The surface this binder covers, on a cytosolic protein from Borrelia, combines the side of a helix with neighbouring strands. It is largely hydrophobic and rich in tyrosine, with lysine alongside.

Target sequence: MMVGIGLAVTDSIKRYSKPMLLFKRDLIKNRTNASYEKKIDRKNSTKFEGVFLLKSEENIELFNSNVYIREIRAKVYTLSTLDFNREDQVLIGDNWMEIISLVKYFDVYFYGKVGYTILMLRKL

Starting binder sequence: GISLDELFQLILREVLENASSKEEAKKVIKEIIKENVPEEKYEEQAEFLEAQRDLVLVAFEEKMKEKKQ

The predicted pose of the binder on its target:
Amino acid sequence: MMVGIGLAVTDSIKRYSKPMLLFKRDLIKNRTNASYEKKIDRKNSTKFEGVFLLKSEENIELFNSNVYIREIRAKVYTLSTLDFNREDQVLIGDNWMEIISLVKYFDVYFYGKVGYTILMLRKL
Amino acid sequence: GISLDELFQLILREVLENASSKEEAKKVIKEIIKENVPEEKYEEQAEFLEAQRDLVLVAFEEKMKEKKQ
Repeated sequence: MMVGIGLAVTDSIKRYSKPMLLFKRDLIKNRTNASYEKKIDRKNSTKFEGVFLLKSEENIELFNSNVYIREIRAKVYTLSTLDFNREDQVLIGDNWMEIISLVKYFDVYFYGKVGYTILMLRKL
Repeated sequence: GISLDELFQLILREVLENASSKEEAKKVIKEIIKENVPEEKYEEQAEFLEAQRDLVLVAFEEKMKEKKQ
């Protein structure tokens, strides 16, 4: 019996997920001039889990057709249902990353689960 | 045809059974995708196929780390 190997993408994400922190971009009052700015509040984080992959410098030409997306340095695959948005930040180990874009996939082949989310990240 | 979930399971099994290096694993993945996914569908399904490849490689690397007998 094969131990610990998931048979579906979502099972694999769950199996290999590691802890991460989400930092939301929000309106933050500027104490010096009583105005509001959109920025990251690094004092408040929310935990989630995901599979972190740094984009390798090698390009497997099979799927890579977007040369202008070179700013993407990493991906996270996550089952988390947190409200991820562009410009939110993610801390993974010692790596501060910013969400450039995200894609949500529905994988109904596995028990009607919603599926997973891919975060496309740039390094800060 | 084969469902995307069945494709993932096939790739995972073949890689874990037949590849002895990361380079071989990438080759096995590429060959199975070429055999089961028409080339004209690659761009349409690119992110999902990349997810399959990425997660199979993660599983392969974890297996190689546990290669103690």

The binder is a 69-residue, three-helix miniprotein. Its third helix makes most of the starting contacts, reaching the target's V9, I13 and Y16 on the helix and V51, L53, K75, Y77, Y105 and Y116 on the strands. Every structure and outcome here is computed, and none has been checked by experiment. Each step applies one or more swaps to the incumbent, the best design so far.

## Step 1: positions 30, 33 and 43

The binder takes K30->V, I33->L and E43->D. K30 and I33, in helix 2, rest against the target's L62, while E43 in helix 3 grazes the target's S65.

Affinity is expected to stay about level, so the starting design remains the incumbent. V30 keeps its contact, L33 only brushes it, and D43 is clear of the target. The binder's L49 also leaves the target's F63, suggesting that this patch contributes little.

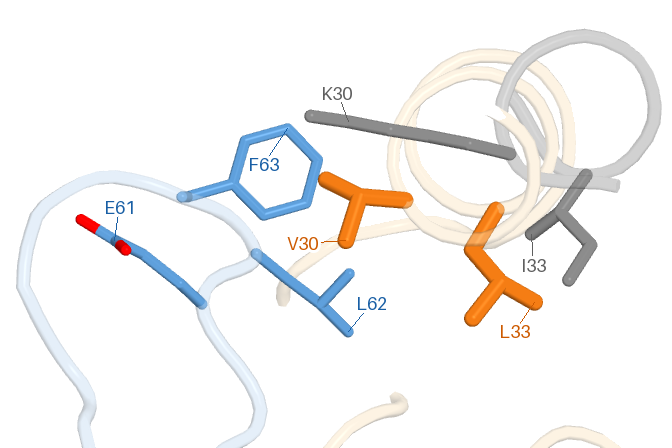
K30->V and I33->L by the target's E61, L62 and F63, with old side chains gray, new ones orange and target residues blue. Each close-up shows one of several predicted models, with close polar atoms joined by dashes; the discussion ignores those that don't recur across predictions.

## Step 2: positions 8 and 45

Next come F8->H and Q45->Y. The binder's F8, in helix 1, lies against the target's A8 and V9; Q45, in helix 3, has no lasting contact.

The pair is expected to enhance affinity and is carried forward. H8 keeps the ring's packing and adds a hydrogen bond to the target's S12, while Y45 makes no contact. The binder shifts, bringing its D5 against the target's A8 and its D54 into a salt bridge with the target's K55. A ring that can also bond to serine is the likelier contributor, though neither swap is tested alone.

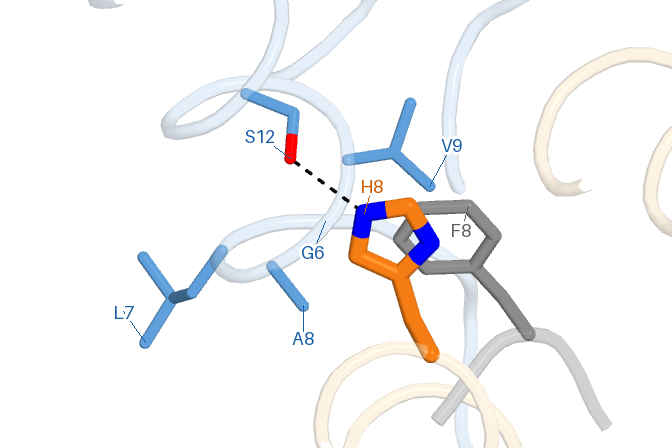
F8->H beside the target's A8, V9 and S12.

## Step 3: positions 45 and 53

Y45->V and R53->K both fall in helix 3. Y45 has no target partner, and R53 sits near a like charge, the target's K55.

No real change in affinity is predicted, and the incumbent stays. V45 reaches the target's M2, and K53 avoids the repulsive pairing. Neither the tyrosine nor that charge seems to matter much.

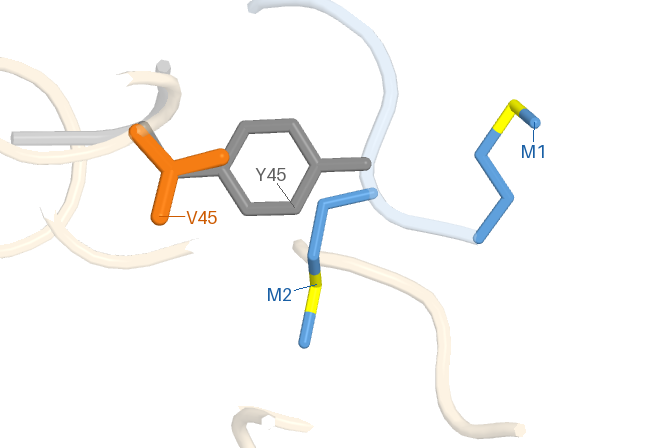
Y45->V near the target's M1 and M2.

## Step 4: positions 2, 5 and 55

This step combines I2->L, D5->G and L55->Q. The binder's I2 is a loop residue away from the interface, and D5 touches the target's A8 and bonds to its backbone. L55, in helix 3, nestles among the target's S12, I13, V51 and Y77.

The combination is expected to reduce affinity sharply and is dropped. The model cannot place the variant reliably, so its contacts are unknown. A polar amide in leucine's greasy pocket is a plausible cause, although glycine also removes D5's hydrogen bond and may loosen helix 1.

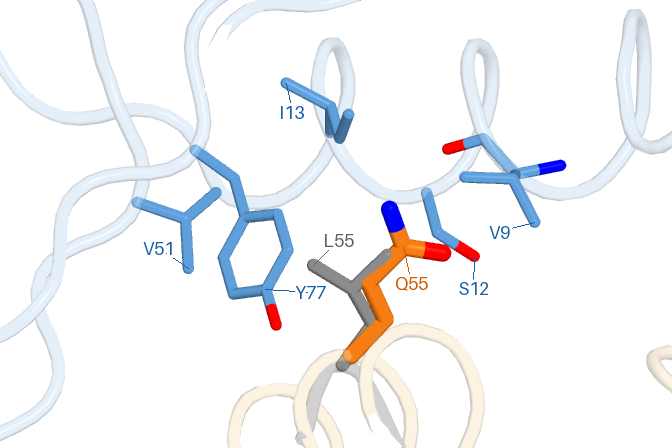
L55->Q, overlaid on the incumbent's pose, among the target's V9, S12, I13, V51 and Y77.

## Step 5: positions 4, 53 and 55

The swaps are L4->V, R53->N and L55->F. The binder's L4 skims the target's V3, G4 and I5, R53 neighbours the target's K55, and L55 occupies the pocket by the target's I13 and V51.

Predicted affinity falls steeply, leaving the incumbent in place. Again no trustworthy pose emerges. Phenylalanine is hydrophobic but broader and more rigid than leucine, so the pocket may select for shape too. The other swaps could share the blame.

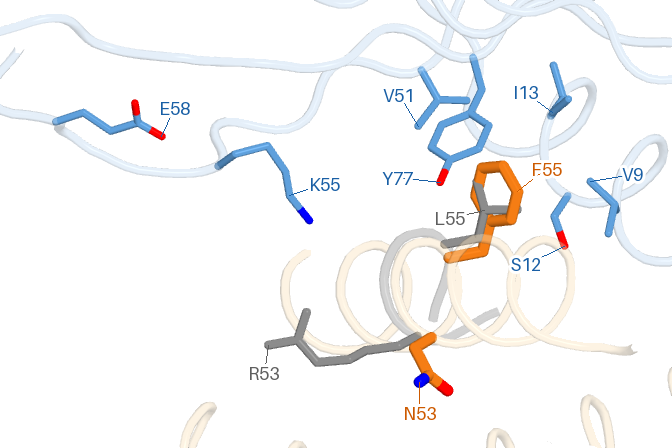
L55->F and R53->N with the target's I13, V51, K55 and Y77.

## Step 6: positions 5 and 54

D5->L and D54->V replace acidic side chains with hydrophobic ones. The binder's D5 bonds to the backbone of the target's A8. D54 lies against the target's L53 and Y77, hydrogen-bonds to that tyrosine, and forms salt bridges with the target's K55 and K75.

Affinity is expected to be much the same, and the swaps are not kept. L5 still touches the target's A8, and V54 meets its L53, L62 and Y77. The binder shifts so that its K26 pairs with the target's E61. New contacts may offset the lost polar bonds.

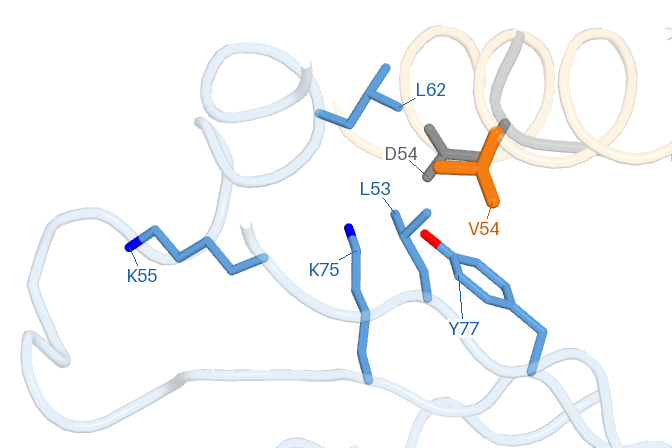
D54->V amid the target's L53, K55, L62, K75 and Y77.

## Step 7: position 34

K34->E reverses a charge in binder helix 2, at a residue that does not engage the target.

The swap is predicted to be neutral and is left behind. E34 finds no partner either, so its charge probably goes unfelt at the interface.

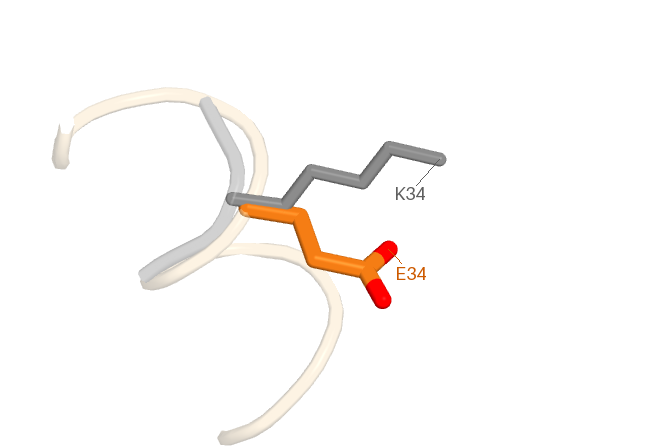
K34->E, with no target residue near enough to draw.

## Step 8: position 36

N36->H alters another helix 2 residue lying outside the interface.

Expected affinity hardly moves, and the incumbent holds. H36 makes no contact. The salt bridge from the binder's D54 to the target's K55 disappears, hinting that this bridge is dispensable.

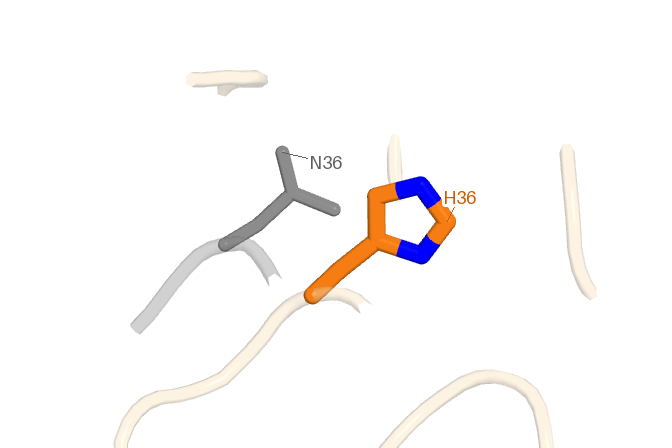
N36->H, with no target residue in drawing range.

## Step 9: position 59

A59->G removes the methyl group that binder helix 3 sets against the target's Y16.

The prediction is for similar affinity, so alanine stays. G59 makes only glancing contact with the ring, and the methyl appears to add little.

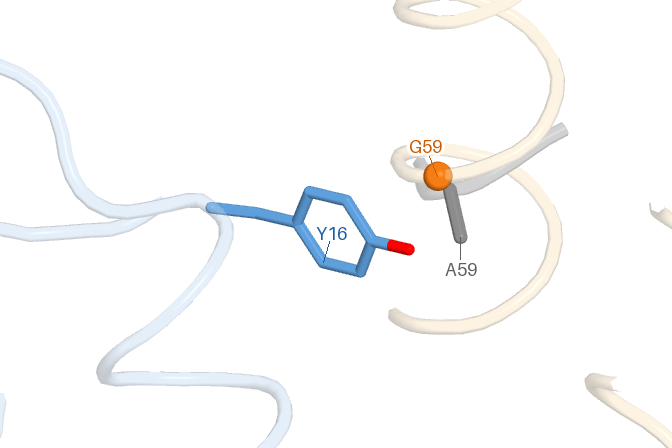
A59->G opposite the target's Y16.

## Step 10: positions 5 and 58

Here the binder takes D5->E and V58->A. D5 bonds to the backbone of the target's A8, while V58, in helix 3, sits against the target's Y16, V51 and L53.

Together they are expected to reduce affinity and are discarded. E5 touches the target's I5 but loses the hydrogen bond, and A58 scarcely reaches the target's V51. Since step 6 tolerates losing that bond, the missing hydrophobic bulk at 58 is the likelier cause.

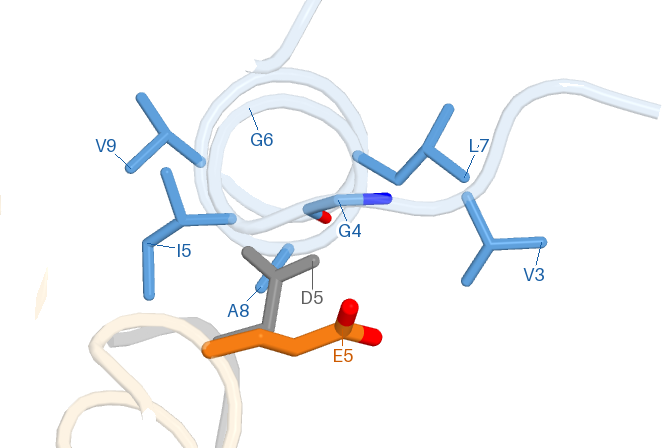
D5->E beside the target's V3 through V9.

## Step 11: positions 8, 22 and 51

This step makes H8->A, K22->H and A51->V. The binder's H8 contacts the target's A8 and V9 and bonds to its S12. K22, in helix 2, is off the interface, and A51, in helix 3, touches the target's Y77.

Lower affinity is predicted, and the incumbent is retained. H22 makes no contact, and V51 of the binder gains the target's V9 and Y116. Alanine at binder position 8, however, gives up the hydrogen bond and most of the packing, which probably outweighs that gain.

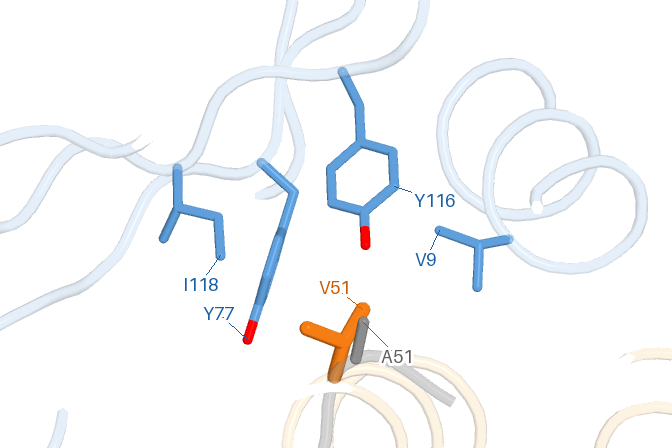
A51->V among the target's V9, Y77, Y116 and I118.

## Step 12: position 9

Q9->R acts alone, on a binder helix 1 residue that leans against the target's A8.

This swap is expected to enhance affinity, and the variant becomes the incumbent. The benefit belongs to arginine, yet R9 touches the same residue as before, so the contacts do not explain it. Attraction to the target's nearby D11 is possible, but no salt bridge appears at this stage.

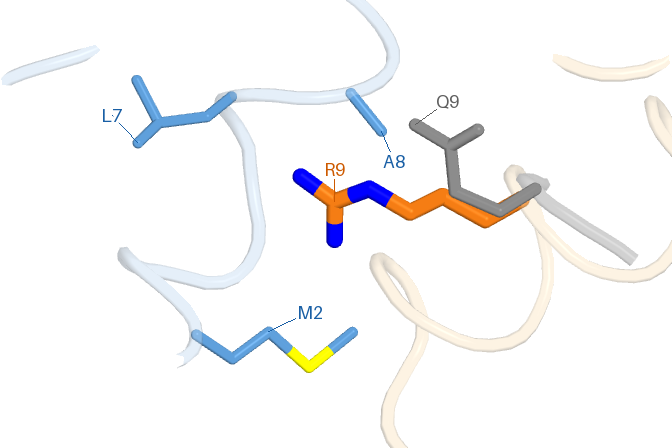
Q9->R near the target's M2, L7 and A8.

## Step 13: position 59

A59->I puts a larger, branched side chain where the binder's alanine meets the target's Y16.

The model predicts reduced affinity, and alanine is kept. I59 still contacts the tyrosine, but the binder's D54, L55 and V58 lose the target's K55, S12 and Y16, respectively. With glycine tolerated here, the likely problem is bulk propping helix 3 away from the surface.

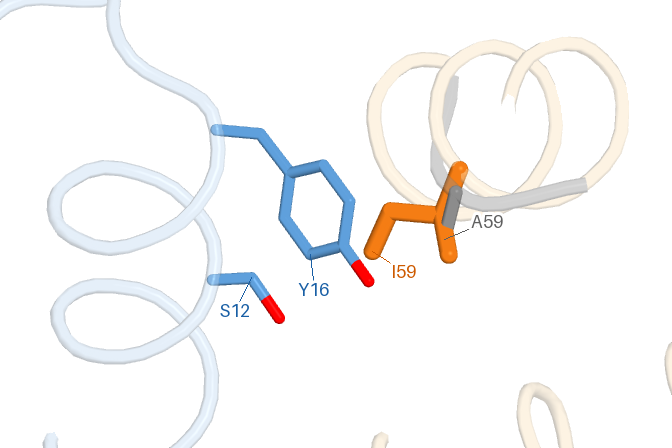
A59->I beside the target's S12 and Y16.

## Step 14: positions 5, 9 and 47

D5->N, R9->K and E47->D are all chemically conservative. The binder's D5 now touches the target's G4, I5 and A8 and bonds to the backbone of its L7 and A8. R9 rests on the same alanine, and E47, in helix 3, on the target's I118.

The set is expected to reduce affinity and is not adopted. N5 keeps the backbone bonds, K9 keeps its contact, and D47 bonds to the target's Y105, which the binder's F48 leaves. The contacts give no clear cause, though losing arginine is a candidate given step 12.

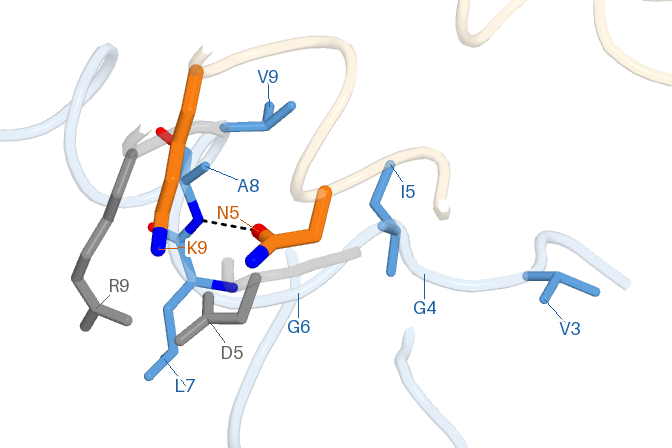
D5->N and R9->K along the target's V3 through V9.

## Step 15: positions 50 and 55

E50->Q and L55->N bring amides into helix 3. The binder's E50 forms a salt bridge with the target's K75, and L55 is surrounded by the target's V9, S12, I13, V51 and Y77.

A large drop in affinity is predicted, so the incumbent stands. The binder shifts, Q50 trades its salt bridge for a bond to the backbone of the target's E57, and N55 only grazes the pocket. Asparagine is probably too short and polar. Every replacement of L55 has accompanied a severe predicted loss, though always alongside other swaps.

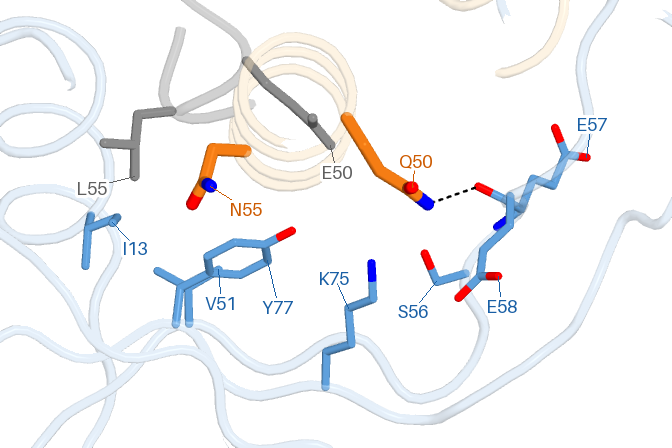
L55->N and E50->Q with the target's I13, V51, E57, K75 and Y77.

## Step 16: positions 30, 47 and 51

The binder takes K30->A, E47->D and A51->H. K30 no longer contacts the target, E47 touches the target's I118, and A51 its Y77.

Enhanced affinity is expected, and all three swaps pass into the new incumbent. A30 stays clear of the interface, and D47 bonds to the target's Y105. H51 spreads across the target's Y77, Y105, Y116 and I118 and hydrogen-bonds to Y116. A polar ring suits tyrosines, meeting both their rings and their hydroxyls. H51 is thus the likeliest contributor, especially as D47 also appears in step 14, but it is not isolated.

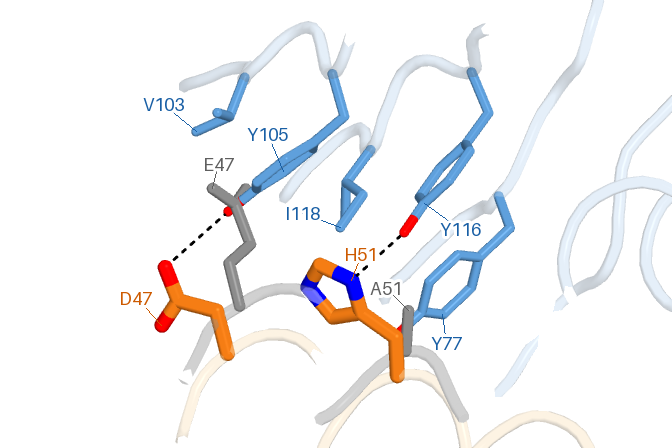
A51->H and E47->D against the target's Y77, Y105, Y116 and I118.

## Step 17: positions 9 and 59

The swaps here are R9->I and A59->N. In this incumbent, R9 touches the target's A8 and forms a salt bridge with its D11, while A59 faces the target's Y16.

These are expected to reduce affinity greatly and are set aside. I9 keeps the packing but cannot pair with aspartate. N59 gains a hydrogen bond to the tyrosine, yet the binder's E62 loses its salt bridge to the target's K18. Lost charge at 9 and crowding at 59 may both contribute.

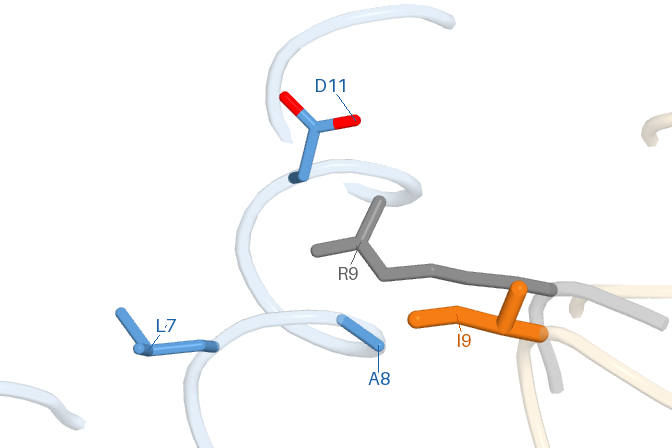
R9->I beside the target's L7, A8 and D11.

## Step 18: positions 11 and 20

I11->M in helix 1 and S20->T in a loop change binder residues that do not reach the target.

Predicted affinity is essentially unchanged, and the incumbent stays. Neither new side chain makes contact, which probably explains the indifference.

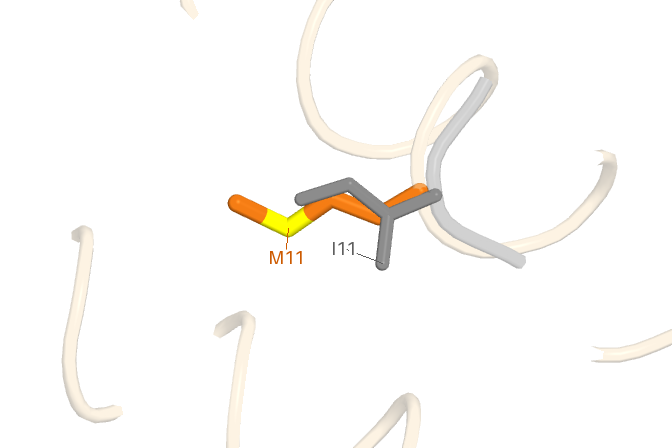
I11->M, with no target residue close enough to show.

## The resulting design

The best design is the one from step 16, carrying F8->H, Q9->R, K30->A, Q45->Y, E47->D and A51->H. It is expected to bind far more strongly than the start, and its interface is modelled with confidence.

Final binder sequence: GISLDELHRLILREVLENASSKEEAKKVIAEIIKENVPEEKYEEYADFLEHQRDLVLVAFEEKMKEKKQ

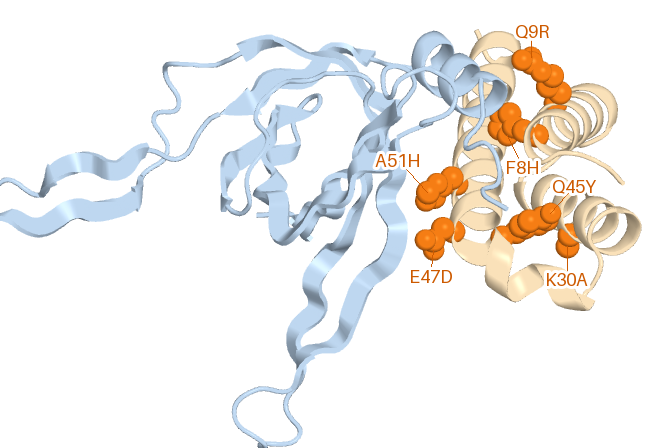
The final complex, with the target pale blue, the binder pale orange and side chains that differ from the start as orange spheres.

## What this target wants

The predictions favor a hydrophobic centre on binder helix 3: leucine at 55 in the pocket by the target's V9, I13, V51 and Y77, and valine at 58 over the target's V51 and L53. Around it they favor rings that can hydrogen-bond, with histidine at 51 among the target's tyrosines and histidine at 8 reaching its S12. Arginine at 9, near the target's D11, is the one gain shown by a lone swap.

Acidic binder residues complete the modelled interface. D5 bonds to the target's backbone, D47 to its Y105, and E50, D54 and E62 pair with its lysines, although 5 and 54 tolerate a joint hydrophobic replacement. Swaps away from the interface make little predicted difference.

The predictions argue against polar or bulkier residues at binder position 55, trimming 8 or 58 to alanine, and giving up arginine at 9, though these warnings come from combined swaps. They also favor keeping 59 small, where the target's Y16 appears to leave little room.